Nanobody variants against a D-alanyl carrier protein

The target was the D-alanyl carrier protein of Dellaglioa algida: MNTKDKVLEILENTTDSAEVRNNLDINIFDEGLLDSMGSIQLILELQNELGIDIPISEFERSEWATPNLIIAKVESMI

The starting nanobody, numbered sequentially like the target, was: QVQLAESGGGLVQAGGSLRLSCAASGRTDEIQVMGWFRQAPGKERDFVAGITVREGLTYYADSVKGRFTITRDNYKNTLYLQMDSLKPEDTAVYYCKGLLKDEETREFSKVWGQGTLVTVSS

The two are predicted to dock like this:
């Protein structure tokens, strides 16, 4: 499973929504798909599954707002 | 297994304060994040506040910032929510939630408490 597919799987599980696979530009915070605790879960799962280091204190919603942004961010870190 | 038990709910006048507790028991070393959620009558369950166990980083819903404080006693495995300047719109059942990581499988899972009712009268 490539990085994009792993990120989308984690996003679907964290948001409990298939919409993140159907619309890669959906804003997950504006649409209410993810709250602050869900954001922390997303970061922890990404670190756990992909071996990347995402300092939770440096998390900015604008940088992580869509599936496409998250995929690009994660890919820049591996 | 992890079990969560909330307490401290009750009836309070607007402007008053309450402190909620959530006692965690069982395999509490698996807990990564804890948080408070609330569900008002006829509404969806909404995030209130969260804390990361290892780093102690706190996060709040905008509606409670400056009024509510989340803390955790790692020794007692107890999560607290100090609620000050309470408003009638804070009336809800408050739930404790934990995010767990299984050390062997590395799978994440969620656990909920049973809830404690907070009623804020005008």
């Amino acid at each position: 499973m490539n990085t994009k597919d792993k990120v989308l799987e984690i996003l679907e599980n964290t948001t409990d929504s298939a919409e993140v696979r159907n619309n890669l530009d959906i804003n997950i915070f504006d649409e209410g798909l993810l709250d602050s605790m869900g954001s922390i879960q997303l970061i922890l799962e990404l670190q756990n599954e992909l071996g990347i280091d995402i300092p939770i204190s440096e998390f900015e919603r604008s940088e992580w707002a869509t599936p496409n942004l998250i995929i690009a961010k994660v890919e820049s870190m591996i | 297994q992890v079990q969560l038990a909330e307490s401290g709910g009750g009836l309070v006048q607007a402007g008053g304060s309450l402190r909620l507790s959530c006692a965690a028991s069982g395999r509490t070393d698996e807990i990564q994040v804890m948080g408070w959620f609330r569900q008002a009558p006829g509404k969806e369950r909404d995030f209130v506040a969260g804390i990361t166990v290892r780093e102690g980083l706190t996060y709040y819903a905008d509606s409670v910032k400056g009024r509510f404080t989340i803390t955790r006693d790692n020794y007692k495995n107890t999560l607290y929510l100090q609620m000050d300047s309470l408003k009638p719109e804070d009336t809800a059942v408050y739930y404790c939630k934990g995010l767990l990581k299984d050390e062997e499988t590395r799978e994440f899972s969620k656990v909920w408490g049973q809830g404690t009712l907070v009623t804020v009268s005008s």

All structures and binding effects here were predicted by evaluating computer models, and none was measured.

The first variant changed the binder's lysine 101 to leucine and arginine 106 to valine, and predicted binding was reduced. Both original CDR3 residues had hydrogen-bonded to the target's Asn48. Hydrocarbon side chains cannot make such bonds, which may explain why no reliable pose emerged. The starting sequence remained the working design.

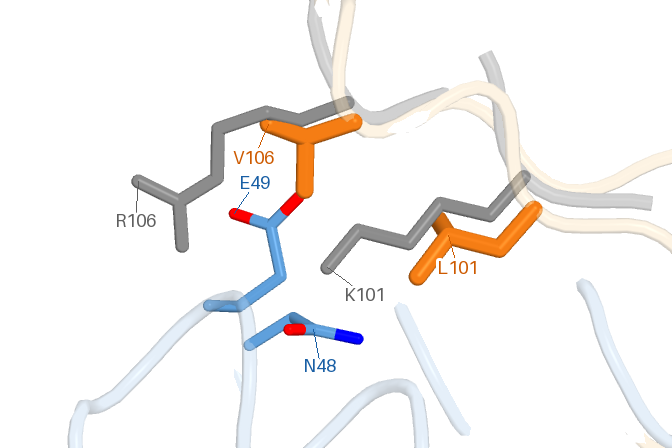
Lysine 101 to leucine and arginine 106 to valine near Asn48 and Glu49, with old side chains gray, new ones orange and target residues blue. Dashes in these pictures mark polar contacts in a single prediction; the text counts only contacts that most of the models share.

Changing glutamine 32 to tyrosine, glutamate 55 to tryptophan and tyrosine 59 to asparagine gave a variant that ranked lower. The first two positions had only grazed the target, but Tyr59 in CDR2 had rested against its Ser36, Ile40 and Ile56 and hydrogen-bonded to the Ile56 backbone. The new placement was uncertain; losing that broad ring plausibly contributed.

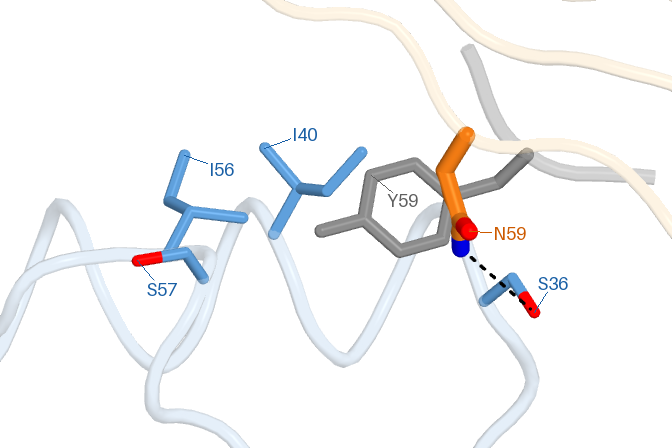
Tyrosine 59 to asparagine beside the target's Ser36, Ile40, Ile56 and Ser57.

Glutamine 32 to tryptophan, threonine 52 to leucine and leucine 99 to threonine together came out behind in the prediction. The binder's Thr52 had touched the target's Ile40, and Leu99 its Gln41. With three side chains resized and no dependable model of the complex, the cause stayed open.

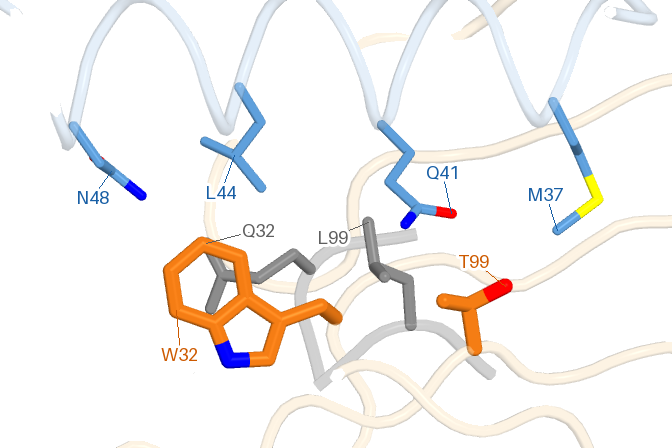
Leucine 99 to threonine and glutamine 32 to tryptophan near the target's Met37, Gln41, Leu44 and Asn48.

Predicted binding fell with leucine 99 to valine and phenylalanine 108 to tyrosine. In CDR3, Phe108 had lain against the target's Leu44, Glu45 and Asn48. An added hydroxyl may have been hard to accommodate there, and valine shortened the reach toward Gln41, though the pose was too uncertain to check either idea.

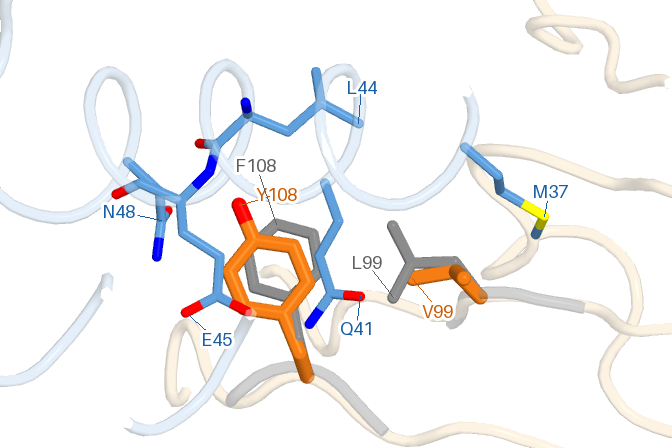
Phenylalanine 108 to tyrosine and leucine 99 to valine, overlaid on the earlier pose by the target's Gln41, Leu44, Glu45 and Asn48.

A variant with leucine 57 to isoleucine and lysine 101 to serine ranked lower. The binder's Leu57 had contacted the target's Ile56 and Ser57. Isoleucine kept the volume but moved the branch, while serine was probably too short for lysine's bond to Asn48. No convincing complex resulted.

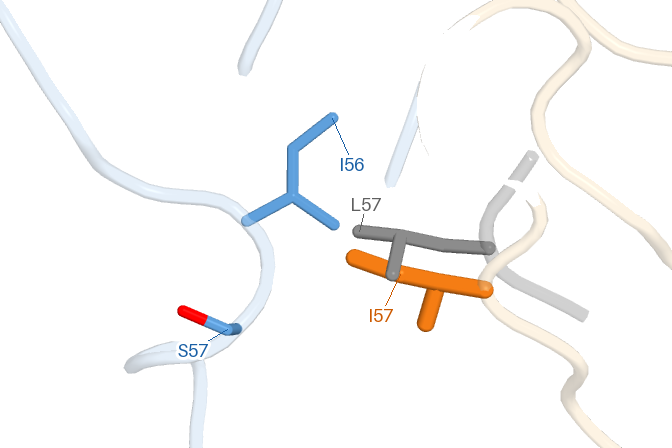
Leucine 57 to isoleucine beside the target's Ile56 and Ser57.

Glycine 35 to tyrosine, tyrosine 59 to phenylalanine and leucine 99 to arginine reduced predicted binding. Phenylalanine lacked the hydroxyl with which Tyr59 could bond to the target's backbone, and a large ring replaced a glycine that had just brushed the target's Met37. Either could have left the binder without a settled position.

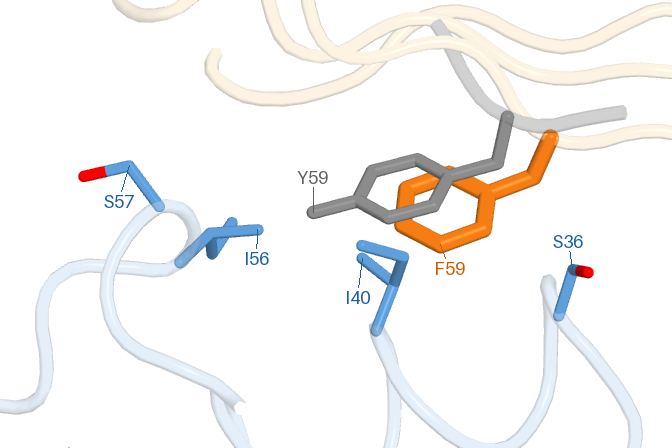
Tyrosine 59 to phenylalanine near the target's Ser36, Ile40, Ile56 and Ser57.

With leucine 57 to phenylalanine and phenylalanine 108 to isoleucine, predicted binding improved, and this variant became the working design. The pose shifted. Phe57 stayed against the target's Ile56, while Ile108 kept Glu45 and exchanged Leu44 and Asn48 for Asn13 and Gln41. The binder's Lys101 and Arg106 released Asn48, but its Lys97 gained a salt bridge to Asp35, and its Gln32 and Val33 engaged Gln41. The benefit probably came from this reseating as a whole.

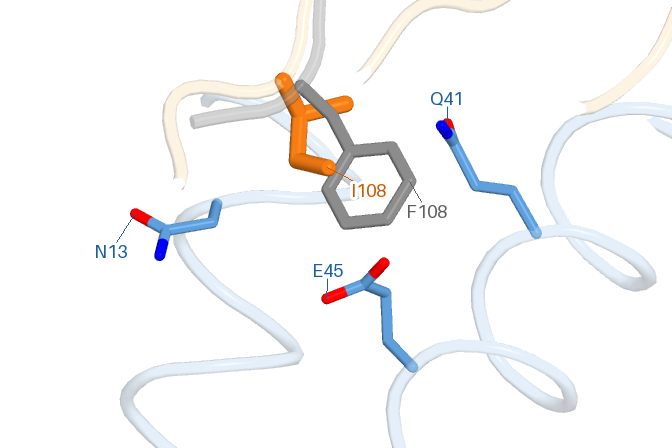
Phenylalanine 108 to isoleucine by the target's Asn13, Gln41 and Glu45, with the old binder overlaid on the new pose.

Valine 53 to isoleucine with lysine 101 to phenylalanine came out behind the new working design in the prediction. Val53 had no consistent target contact, whereas Lys101 now formed salt bridges with the target's Glu45 and Glu49. A neutral ring could not pair with those acids, a likely reason the pose became unreliable.

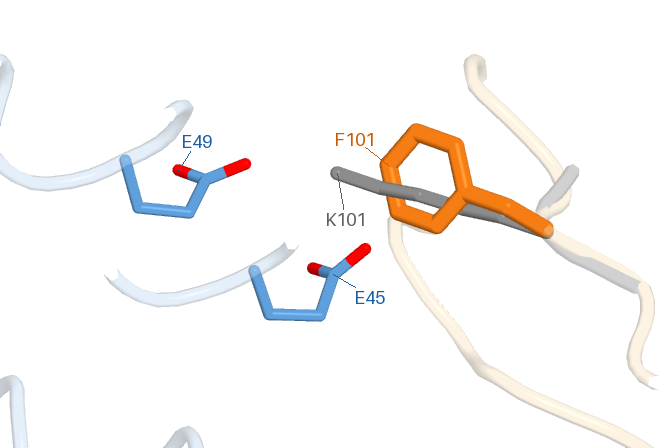
Lysine 101 to phenylalanine, overlaid on the earlier pose beside the target's Glu45 and Glu49.

The variant carrying glycine 35 to alanine and arginine 106 to tryptophan ranked far lower. Tryptophan removed the charge that had paired Arg106 with the target's Glu49, and even alanine added bulk near its Met37. The model found no trustworthy arrangement, leaving their shares unknown.

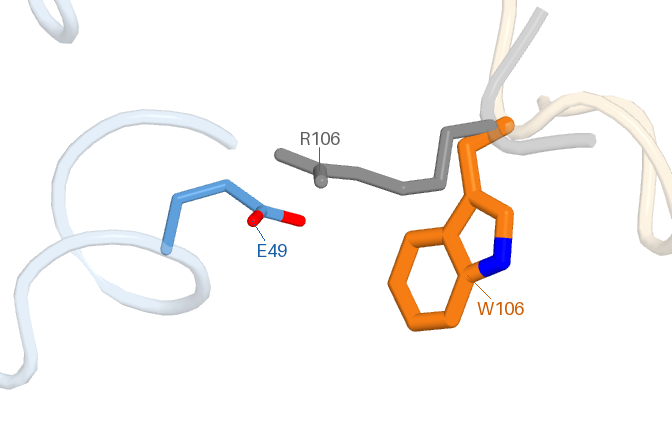
Arginine 106 to tryptophan, overlaid on the earlier pose beside the target's Glu49.

Valine 33 to methionine and leucine 99 to lysine left predicted binding essentially unchanged. Met33 in CDR1 kept the target's Met37 and Gln41 and also reached Ile40. Lys99 gave up Met37 but hydrogen-bonded to Gln41. Gains and losses may have balanced, and neither substitution was kept.

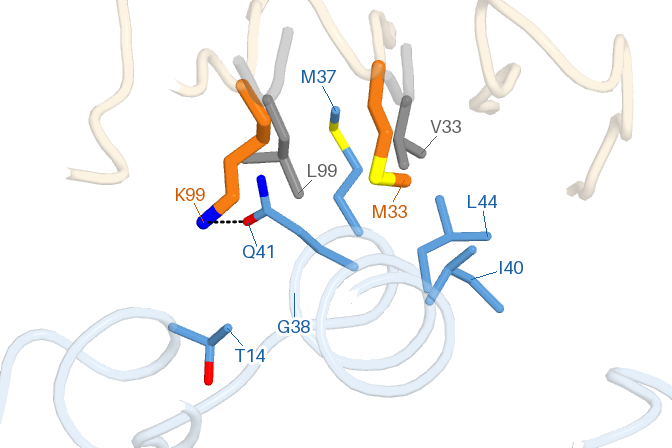
Valine 33 to methionine and leucine 99 to lysine near the target's Met37, Ile40 and Gln41.

Predicted binding dropped sharply with valine 33 to arginine, tyrosine 59 to histidine and isoleucine 108 to tyrosine. Arginine brought a charge where valine had met the target's Met37, histidine offered Ile40 a smaller, more polar ring, and tyrosine needed more room near Asn13 and Gln41. All were plausible liabilities, but the pose was unresolved.

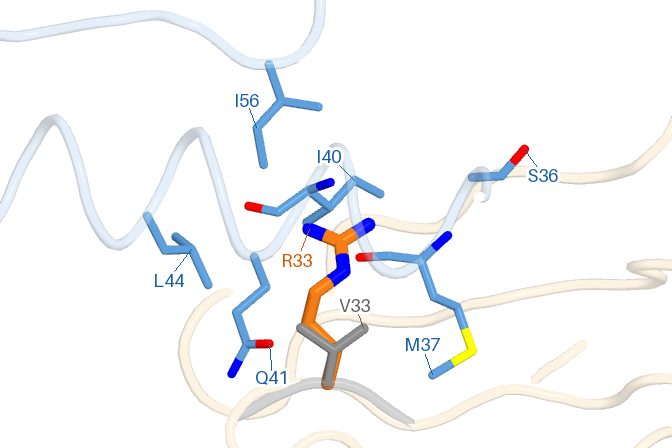
Valine 33 to arginine, overlaid on the earlier pose near the target's Met37, Ile40 and Gln41.

Arginine 54 to leucine plus lysine 97 to leucine came out far behind in the prediction, without a credible pose. Arg54 had made no lasting contact. Lys97 had used its hydrocarbon stem against the target's Met37 and its charged tip against Asp35. Leucine could imitate only the stem, making the salt bridge the likelier loss.

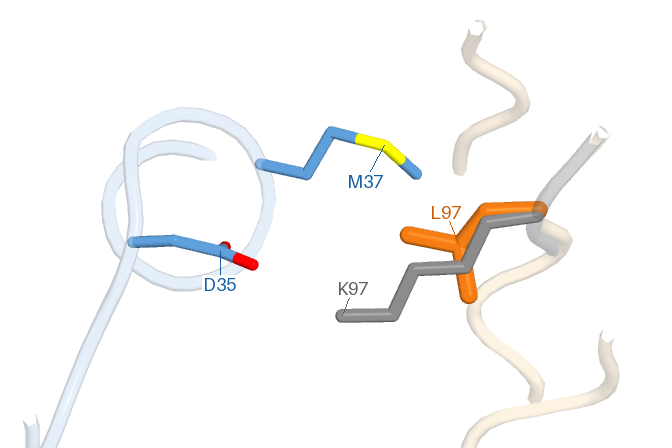
Lysine 97 to leucine, overlaid on the earlier pose by the target's Asp35 and Met37.

Threonine 52 to phenylalanine and leucine 100 to threonine ranked much lower. Thr52 had only skimmed the target's Ile40 and Ile56, and Leu100 its Gln41. Such light contacts did not explain why the modelled complex became so uncertain.

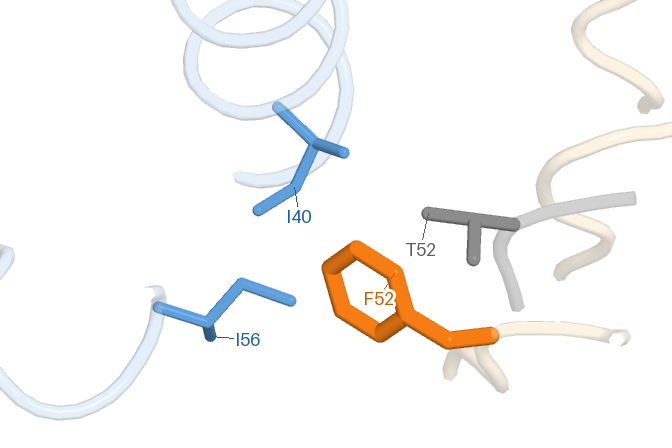
Threonine 52 to phenylalanine near the target's Ile40 and Ile56.

Glycine 98 to serine and glutamate 107 to lysine greatly improved predicted binding, and both entered the working design. Neither CDR3 position had held a steady contact. Ser98 now grazed the target's Met37, while Lys107 formed a salt bridge with its Asp16. The binder's Ile108 gained a backbone-to-backbone hydrogen bond with Asn13, and its Gln32 switched from bonding with Gln41 to resting against it. Reversing a charge near an acidic surface was a plausible contributor, though it was not tested alone.

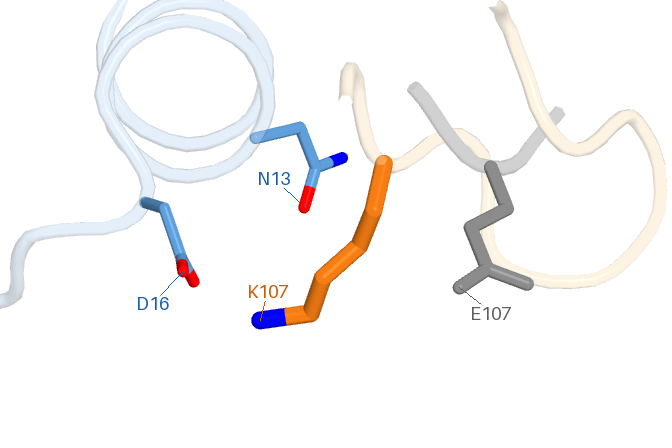
Glutamate 107 to lysine beside the target's Asn13 and Asp16.

A variant combining glycine 35 to serine and serine 98 to arginine ranked far lower and could not be placed reliably. Both positions lay at the edge of the target's Met37, so larger side chains may have crowded it or disturbed the binder's fold.

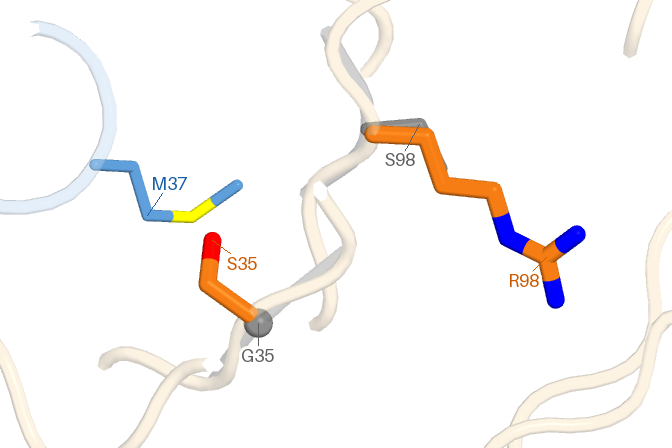
Glycine 35 to serine and serine 98 to arginine, overlaid on the earlier pose by the target's Met37.

Lysine 97 to arginine with isoleucine 108 to threonine strongly reduced predicted binding. Arg97 still touched the target's Met37 but lost the Asp35 salt bridge, suggesting that geometry mattered as well as charge. Thr108 bonded to the Asn13 backbone and kept Gln41, yet stopped packing against Asn13 and Thr14. The binder's Lys107 also lost Asp16. New hydrogen bonds from its Gln32 and Leu100 backbone evidently did not compensate.

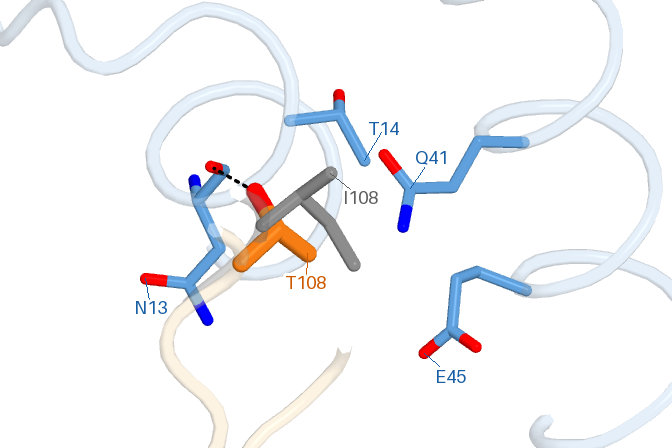
Isoleucine 108 to threonine near the target's Asn13, Thr14, Gln41 and Glu45.

Methionine 34 to glutamate, glycine 56 to glutamate and tyrosine 59 to tryptophan came out ahead in the prediction and were carried forward. Tyr59 had by then been resting only on the target's Ile40. Trp59 kept that contact, added Met37 and hydrogen-bonded to Ser36, while the binder's Gln32 regained its bond to Gln41. The new glutamates made little or no contact, so the broad indole ring was the likeliest, though unproven, source of the gain.

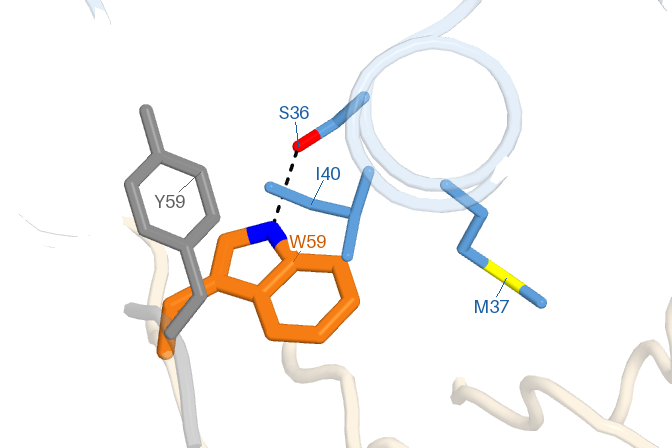
Tyrosine 59 to tryptophan beside the target's Ser36, Met37 and Ile40.

That variant was the best overall, ranking far above the start in predicted binding, with a confidently modelled interface: QVQLAESGGGLVQAGGSLRLSCAASGRTDEIQVEGWFRQAPGKERDFVAGITVREEFTWYADSVKGRFTITRDNYKNTLYLQMDSLKPEDTAVYYCKSLLKDEETRKISKVWGQGTLVTVSS

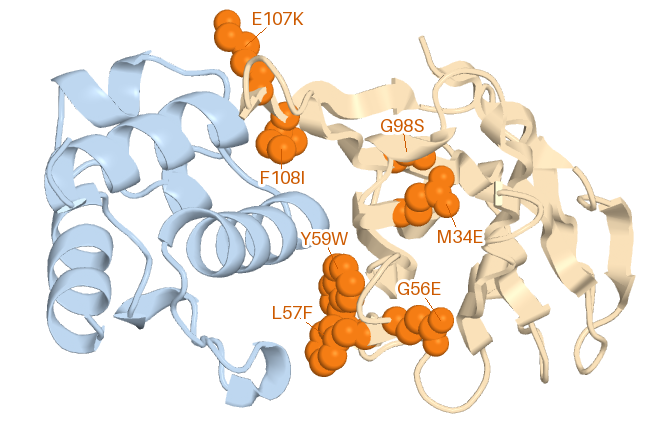
The final complex, with the target pale blue, the binder pale orange and side chains differing from the start as orange spheres.

The predictions favored nonpolar cover for the target's Met37, Ile40 and Ile56, supplied by the binder's Val33, Leu99, Phe57 and framework Phe37 and Phe47, with Trp59 offering both a large ring and a hydrogen-bond donor. Gln32 provided a polar partner for the target's Gln41, and aliphatic Ile108 fitted against its Asn13 and Thr14.

They also favored positive side chains facing the target's acids: Lys97 at Asp35, Lys101 at Glu45 and Glu49, and Arg106, which ended at Glu9. Lys107 accompanied a large gain, although its Asp16 bridge was not among the final contacts.

The predictions argued against replacing Lys97, removing the charge at 101 or 106, enlarging Gly35 or Thr52, and placing arginine at 33, a smaller side chain at 59, or tyrosine or threonine at 108. Because every variant combined substitutions, each preference remained an inference.